# Reshaping a nanobody against a bacterial DUF4333 domain-containing protein

Target sequence: MRFLAAMAVMFVMGSHAAAHEGKATAQGVTEMFATGEAMRLVPKGATVTDTTCKSIDVAADTRYQCTVTYSD

Starting nanobody, numbered sequentially: EVQLVESGGGLVQPGGSLTLSCAASGSISSIEFMAWYRQAPGKKRELVAGIFGVDHTLYMDSVKGRFTISRDNAKNSVYLQMNSLRAEDTAVYYCAAIRRRGDLEYEYWGQGTLVTVSS

Folding the sequences together gives this model.
Amino acid sequence: MRFLAAMAVMFVMGSHAAAHEGKATAQGVTEMFATGEAMRLVPKGATVTDTTCKSIDVAADTRYQCTVTYSD
Amino acid sequence: EVQLVESGGGLVQPGGSLTLSCAASGSISSIEFMAWYRQAPGKKRELVAGIFGVDHTLYMDSVKGRFTISRDNAKNSVYLQMNSLRAEDTAVYYCAAIRRRGDLEYEYWGQGTLVTVSS
Repeated sequence: MRFLAAMAVMFVMGSHAAAHEGKATAQGVTEMFATGEAMRLVPKGATVTDTTCKSIDVAADTRYQCTVTYSD
Repeated sequence: EVQLVESGGGLVQPGGSLTLSCAASGSISSIEFMAWYRQAPGKKRELVAGIFGVDHTLYMDSVKGRFTISRDNAKNSVYLQMNSLRAEDTAVYYCAAIRRRGDLEYEYWGQGTLVTVSS
């Protein structure tokens, strides 16, 4: 009867705060409105790492969808 | 109707500090979101910092720890304290506000104030 001994390797892990990436997306009639609405969803104290907007064609109208990427 | 006027821009050496002010012609106490944007030559206007209410502040990564946004409703003013300035901070800085009333959205912009960081 053969038993394979599992060798447990214990690592001493240093304390590192894990970065938490989040995204908030909203729409508006301008990029500023869409960005402002997305910012409402960002937690207090978070750092904004990116803002990206795209236009969306809706029949005769153009709207903007903006996504704010953040880390806390 | 709200009008926004920026001031405090100028020429400063790298590592220097400036305080930008944004004076509003009307009460800002009902305005939920205010922000500073900047536009460098040949680049798209970008958000720098935003504030919801008086204490929910948000910063782009490139400025966090160096810039501080604040708001004083009694003085109808928003401020941007800029420390440890770098050449890449050179831009026209704009104050902006968004007011929402029901389904109506009002967008306000200042005329801009130039910040030049150069030795």

Every structure and binding outcome here is predicted by computer rather than measured.

## Design 1: F33Y

The nanobody's F33, in its first binding loop (CDR1), rests against target G36 and M39. For binding, adding a hydroxyl with F33Y is predicted to be beneficial, and this becomes the current lead. Y33 lies along target helix residues M32, T35 and G36, where a ring with a polar tip may suit the partly polar surface.

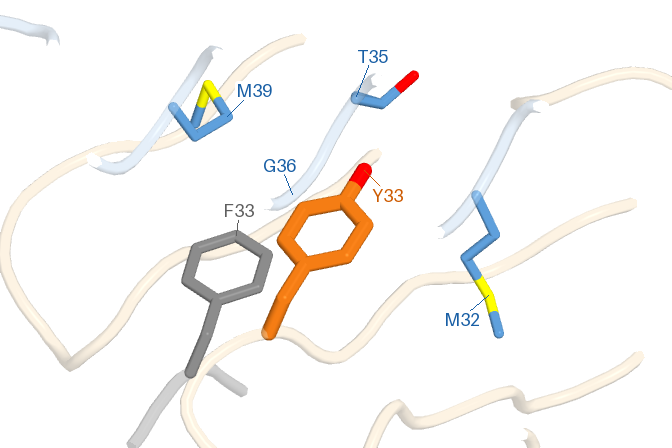
F33Y beside target M32, T35, G36 and M39, with the old side chain gray, the new one orange and target residues blue. Dashes in these pictures mark polar contacts in a single prediction; the text follows the consensus of the predictions, so the two can differ.

## Design 2: R100Y and E107M

In CDR3, R100 forms a salt bridge with target E37, while E107 hydrogen-bonds to target T30. Once R100Y and E107M are in the sequence, predicted affinity is much lower. No reliable binding arrangement emerges. Removing both charged partners may be responsible, though their effects cannot be separated.

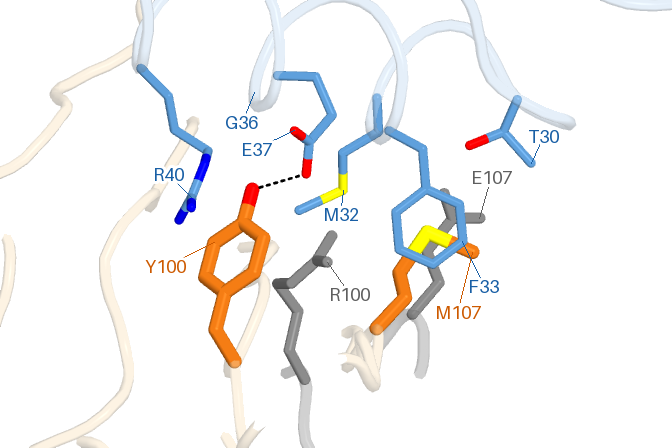
R100Y and E107M near target T30, M32, F33, E37 and R40.

## Design 3: H56N

H56, in CDR2, touches target V42 and K44 and hydrogen-bonds to the backbone of target P43. H56N likely disfavors complex formation. Asparagine keeps only the K44 contact, suggesting a looser hold on this target loop in the present sequence.

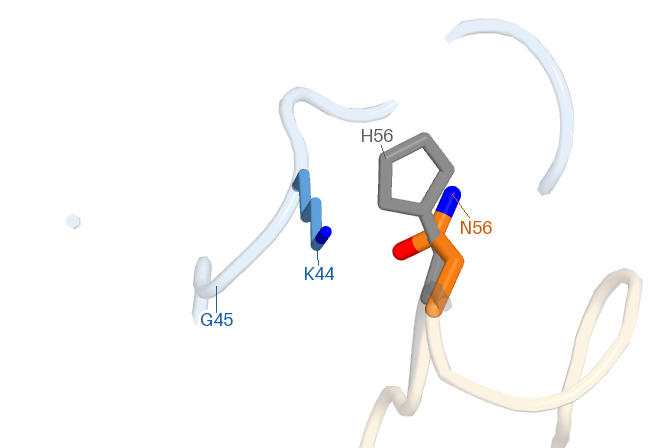
H56N near target K44 and G45, with the old binder overlaid on the new pose.

## Design 4: Y33W and Y106F

Y33 sits against target M32, T35 and G36, while Y106 in CDR3 grazes target F33. I read Y33W with Y106F as a predicted loss for binding. The nanobody's placement becomes uncertain. Tryptophan may fit the helix less well, but either substitution could contribute.

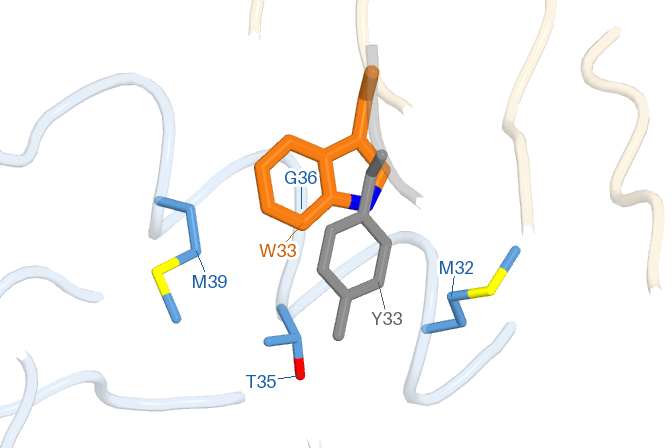
Y33W beside target M32, T35, G36 and M39.

## Design 5: E107P

Besides bonding to target T30, E107 leans on target M32 and F33. As far as modelled binding goes, E107P is strongly detrimental. No convincing complex appears. Proline cannot reproduce glutamate's hydrogen bond, and its ring may also distort CDR3.

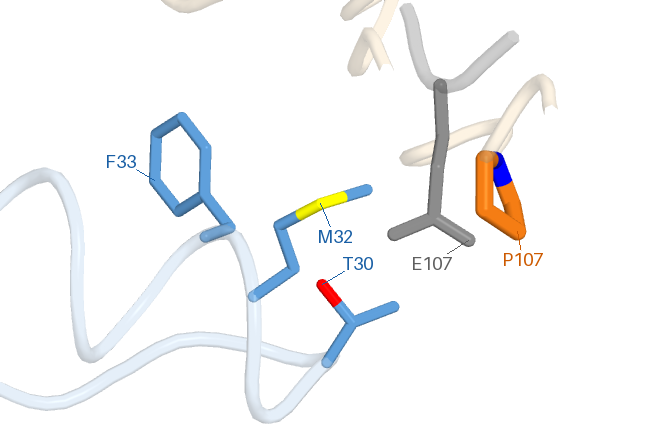
E107P beside target T30, M32 and F33.

## Design 6: I28T and L58N

I28 in CDR1 has no stable target contact, while L58 in CDR2 touches target M39 and V48. With I28T and L58N in place, expected affinity is higher, and both join the current lead.

N58 keeps leucine's contacts and adds a hydrogen bond to T51 on a target strand. Elsewhere, Y33 reaches target M39 and R100 meets target R40. Since T28 stays off the interface, the new bond is a plausible explanation, though neither substitution is tested alone.

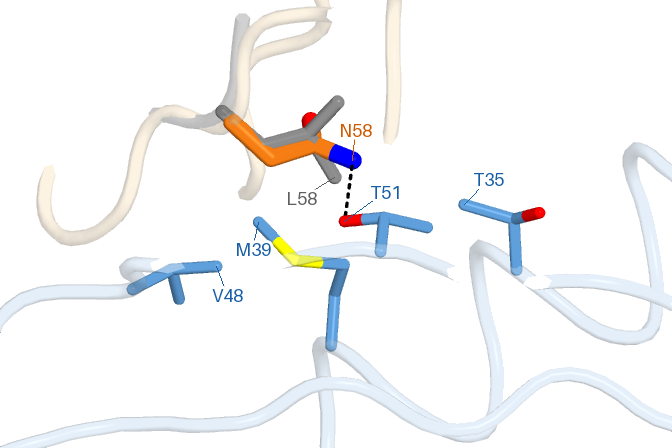
L58N among target T35, M39, V48 and T51.

## Design 7: F52T

The ring of F52, in CDR2, lies against target M39 and R40. F52T likely works against complex formation. The smaller threonine retains only M39, and R100 also stops nestling against target R40.

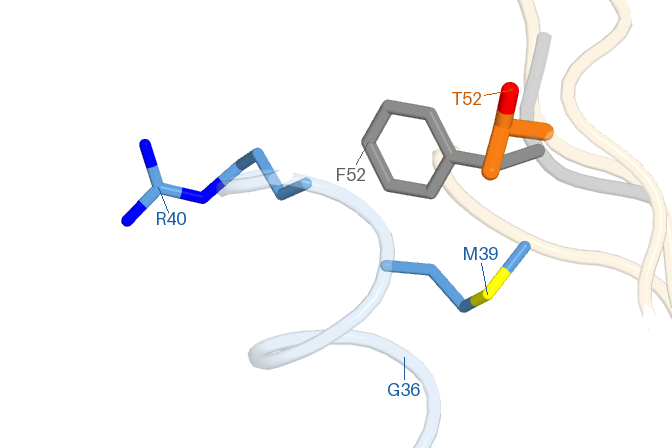
F52T beside target G36, M39 and R40.

## Design 8: F52D

F52D replaces that same ring over target M39 and R40 with a short acid. By my reading of the prediction, it is roughly a non-event for binding, so F52 stays. Aspartate only brushes M39, so lost packing alone cannot explain threonine's result. Attraction to the positive R40 might compensate here, although no salt bridge appears.

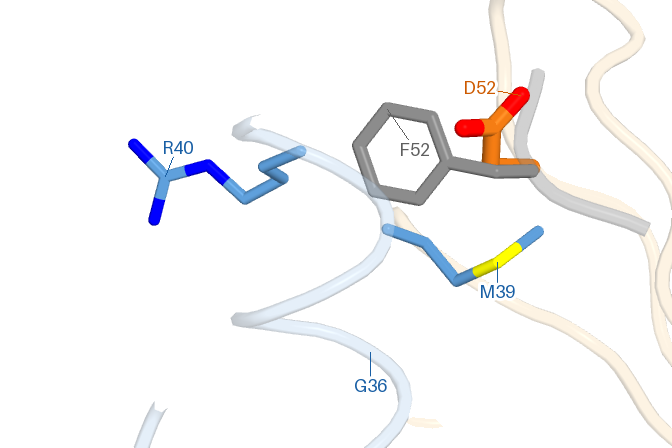
F52D beside target G36, M39 and R40.

## Design 9: D55W

D55, in CDR2, only just reaches target K44. For predicted binding, D55W is about neutral and is not kept. Tryptophan settles against the lysine, but this contact may be too exposed to add much.

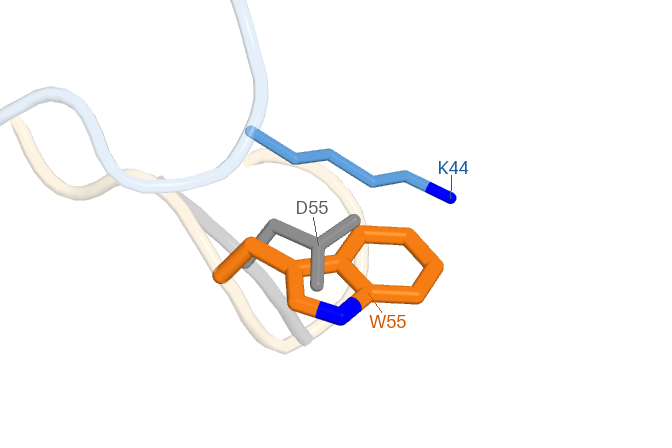
D55W next to target K44.

## Design 10: E32W, Y33K, A96F and E105H

E32 in CDR1 and E105 in CDR3 sit near the similarly charged target E37, with E105 also touching target F33. Y33 covers the helix, and A96 in CDR3 meets target M32. Once all four substitutions are made, computed affinity falls sharply.

The nanobody finds no dependable placement. Losing the tyrosine ring or crowding M32 could outweigh any relief of charge repulsion.

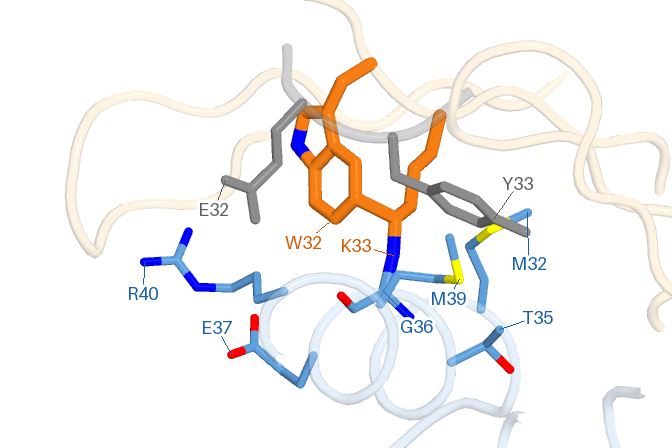
Y33K and E32W near target M32, T35, G36, E37, M39 and R40.

## Design 11: Y33V and E107I

Y33 and E107 both touch target M32, and E107 supplies the bond to target T30. Together, Y33V and E107I likely disfavor complex formation strongly. The binding geometry is unresolved, perhaps because these branched hydrocarbons replace neither the broad ring nor the hydrogen bond.

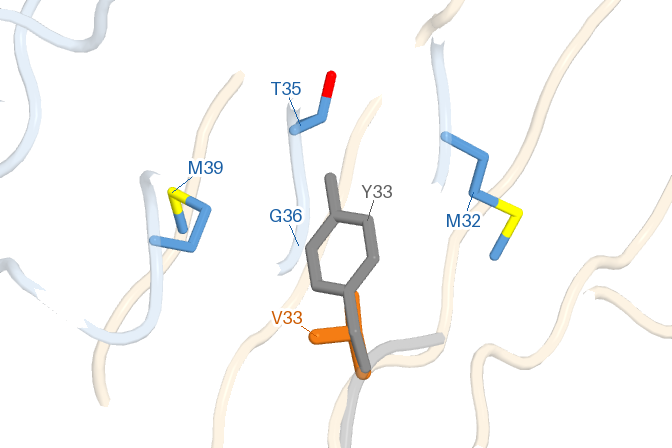
Y33V overlaid on the earlier pose, near target M32, T35, G36 and M39.

## Design 12: H56N and D103G

In the current lead, H56 hydrogen-bonds to the backbone of target V42, P43 and A46, while D103 in CDR3 makes no lasting contact. I see H56N with D103G as a large predicted loss. No trustworthy pose remains to explain it, though altered backbone bonding or a floppier CDR3 could contribute.

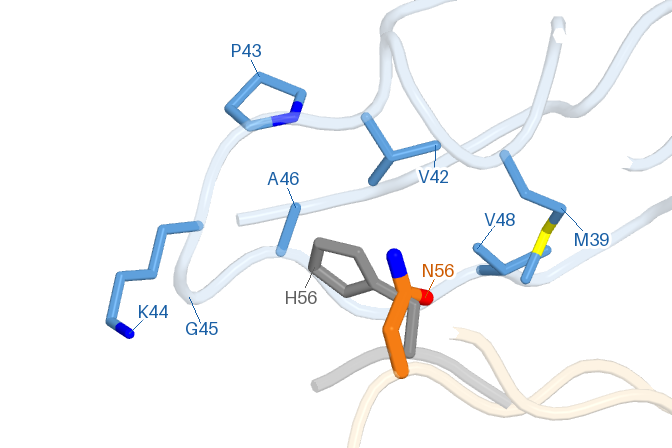
H56N overlaid on the earlier pose, beside the target loop from V42 to A46.

## Design 13: S30G, V54G, H56N and E105P

S30 in CDR1 and V54 in CDR2 lack consistent target contacts. H56 holds the target loop, and E105 touches target F33 near the acidic E37. For binding, the four substitutions are computed to be beneficial, and all enter the current lead.

N56 bonds to the backbone of target V42 and P43, P105 keeps the F33 contact, and the nanobody's A35 now meets target M32. Reduced repulsion from E37 may help, but no substitution is isolated. H56N, unfavorable alone earlier, appears tolerable in this company.

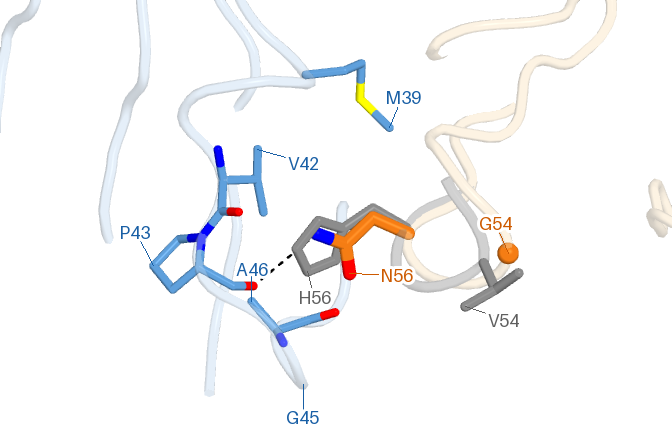
H56N and V54G near target M39, V42, P43, G45 and A46, with the old binder overlaid on the new pose.

## Design 14: N58D and Y106H

N58 touches target M39 and V48 and bonds to T51, while Y106 now rests on target R2. N58D with Y106H likely hinders complex formation severely. D58 preserves asparagine's contacts, but H106 leaves R2 and only skims target F33, and A35 loses target M32. Placing an acid near target D50 may also be costly.

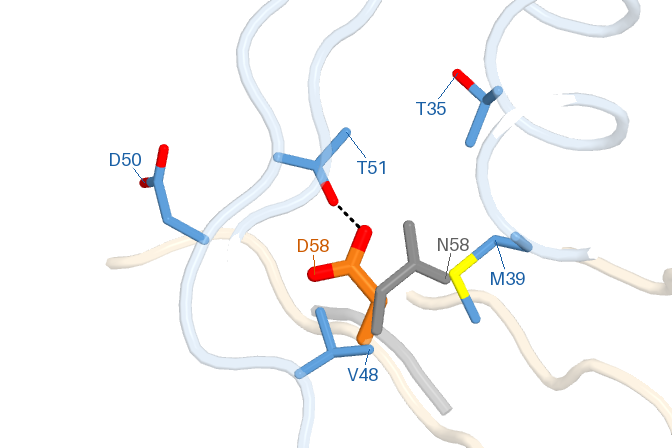
N58D among target M39, V48, D50 and T51.

## Design 15: Y33F, D55V, T57I and L104E

Y33 lines the target helix. In CDR2, D55 grazes target K44 and G45, and T57 grazes target M39 and V48. L104 in CDR3 has no regular partner. To my eye, these four substitutions are a major predicted loss for binding.

The nanobody's F33 keeps tyrosine's contacts, V55 meets K44, and positions 57 and 104 gain no partners. A35 loses target M32, but such modest changes do not explain the size of the drop.

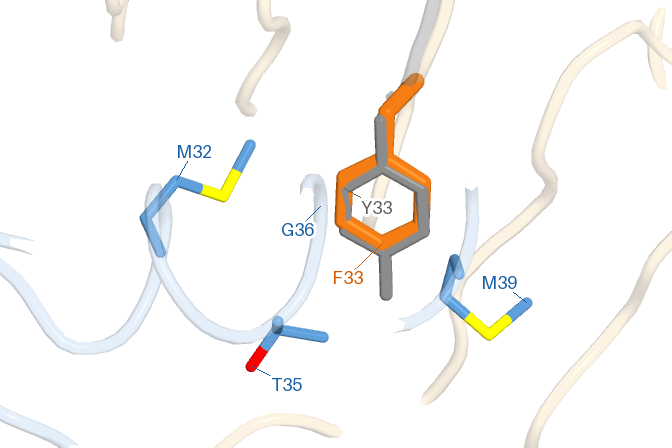
Y33F beside target M32, T35, G36 and M39.

## Design 16: F52T and D55G

F52 covers target M39 and R40, while D55 lightly touches the target loop. As far as predicted binding goes, F52T with D55G is about neutral, and the current lead stands. T52 again loses R40, and G55 has no persistent contact. N56 trades packing against target V42 for a backbone bond to target G45, possibly offsetting the missing ring.

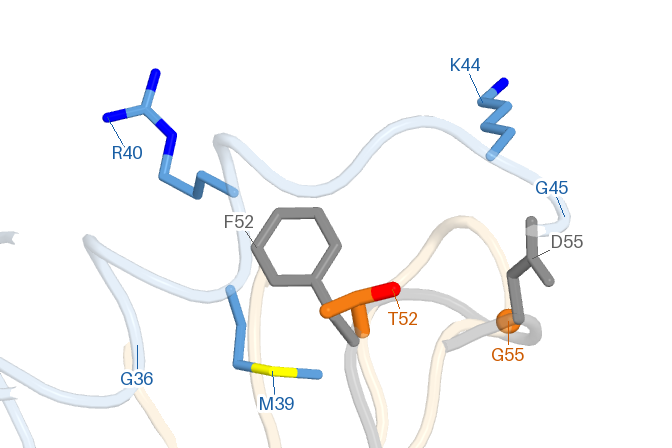
F52T and D55G near target M39, R40, K44 and G45.

## Design 17: D55Y and P105S

D55 skims target K44 and G45, and P105 rests on target F33. Once D55Y and P105S are in, modelled affinity is higher, giving a new current lead.

Y55 lies against K44, S105 retains F33, and N56 again trades V42 packing for the G45 bond. Tryptophan reached K44 earlier without benefit, so that contact alone seems insufficient. Serine may help by relaxing CDR3.

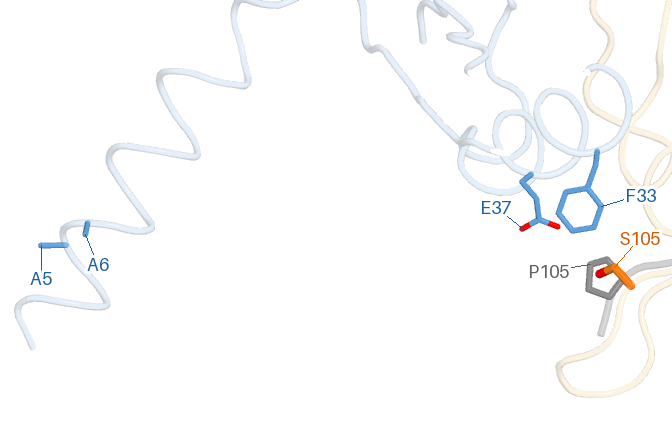
P105S near target A5, A6, F33 and E37.

## Design 18: A35I

The small methyl group of A35, in CDR1, touches target M32. A35I likely disfavors complex formation heavily. No well-defined complex results, suggesting that isoleucine takes up space the methionine needs.

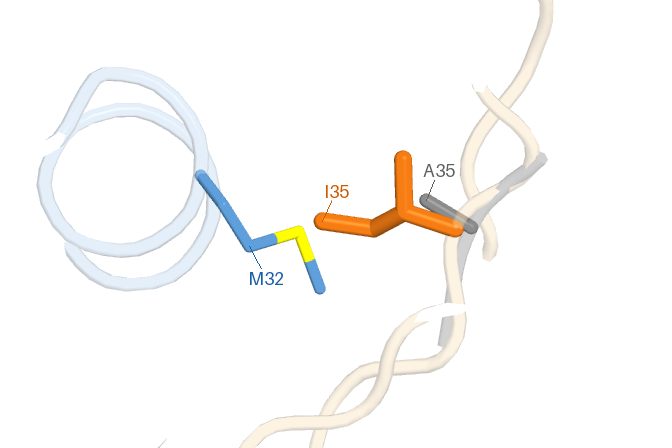
A35I overlaid on the earlier pose, beside target M32.

## Design 19: Y33W and F52Y

Y33 spans the target helix from M32 to M39, and F52 meets target M39 and R40. I take Y33W with F52Y as a predicted loss for binding. Both larger rings keep their contacts, but E32 loses its salt bridge to target R40 and A35 separates from target M32. The extra bulk may shift the fit.

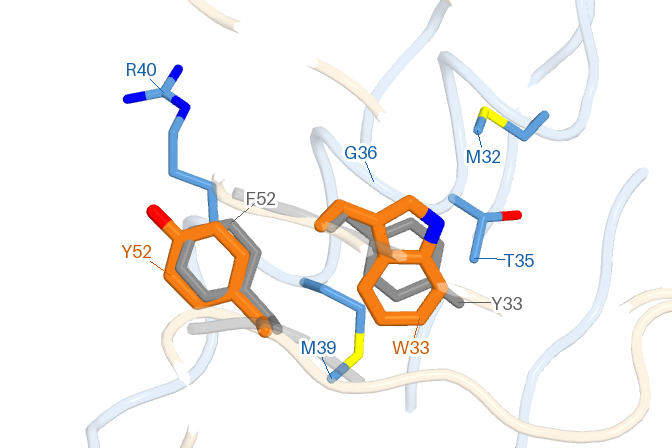
Y33W and F52Y along target M32, T35, G36, M39 and R40.

## What this target wants from a binder

Design 17 is the best overall and is predicted to bind far better than the start. It carries I28T, S30G, F33Y, V54G, D55Y, H56N, L58N and E105S.

Final sequence: EVQLVESGGGLVQPGGSLTLSCAASGSTSGIEYMAWYRQAPGKKRELVAGIFGGYNTNYMDSVKGRFTISRDNAKNSVYLQMNSLRAEDTAVYYCAAIRRRGDLSYEYWGQGTLVTVSS

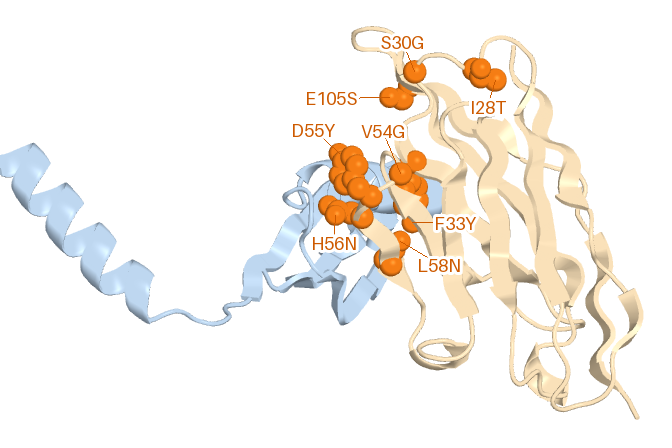
The final complex, with the target pale blue, the nanobody pale orange and side chains that differ from the start as orange spheres.

The predictions favor a close fit around target M32, built from the nanobody's small A35 and A96 alongside Y37, I98 and W109. Tyrosine is preferred at binder position 33, lying along the target helix. Charged binder residues flank this patch, with E32 pairing with target R40, R100 with target E37, and E107 with target T30.

In CDR2, the favored design uses neutral hydrogen-bonding groups: N56 for the target loop's backbone and N58 for target T51. Histidine also serves at 56. Rings at 52 and 55 fit well, though both positions tolerate some alternatives.

The predictions argue against bulk at binder position 35 and proline at 107. Less directly, since the evidence comes from combined substitutions, they discourage replacing Y33, putting a hydrophobic residue at 107, or placing an acid at 58.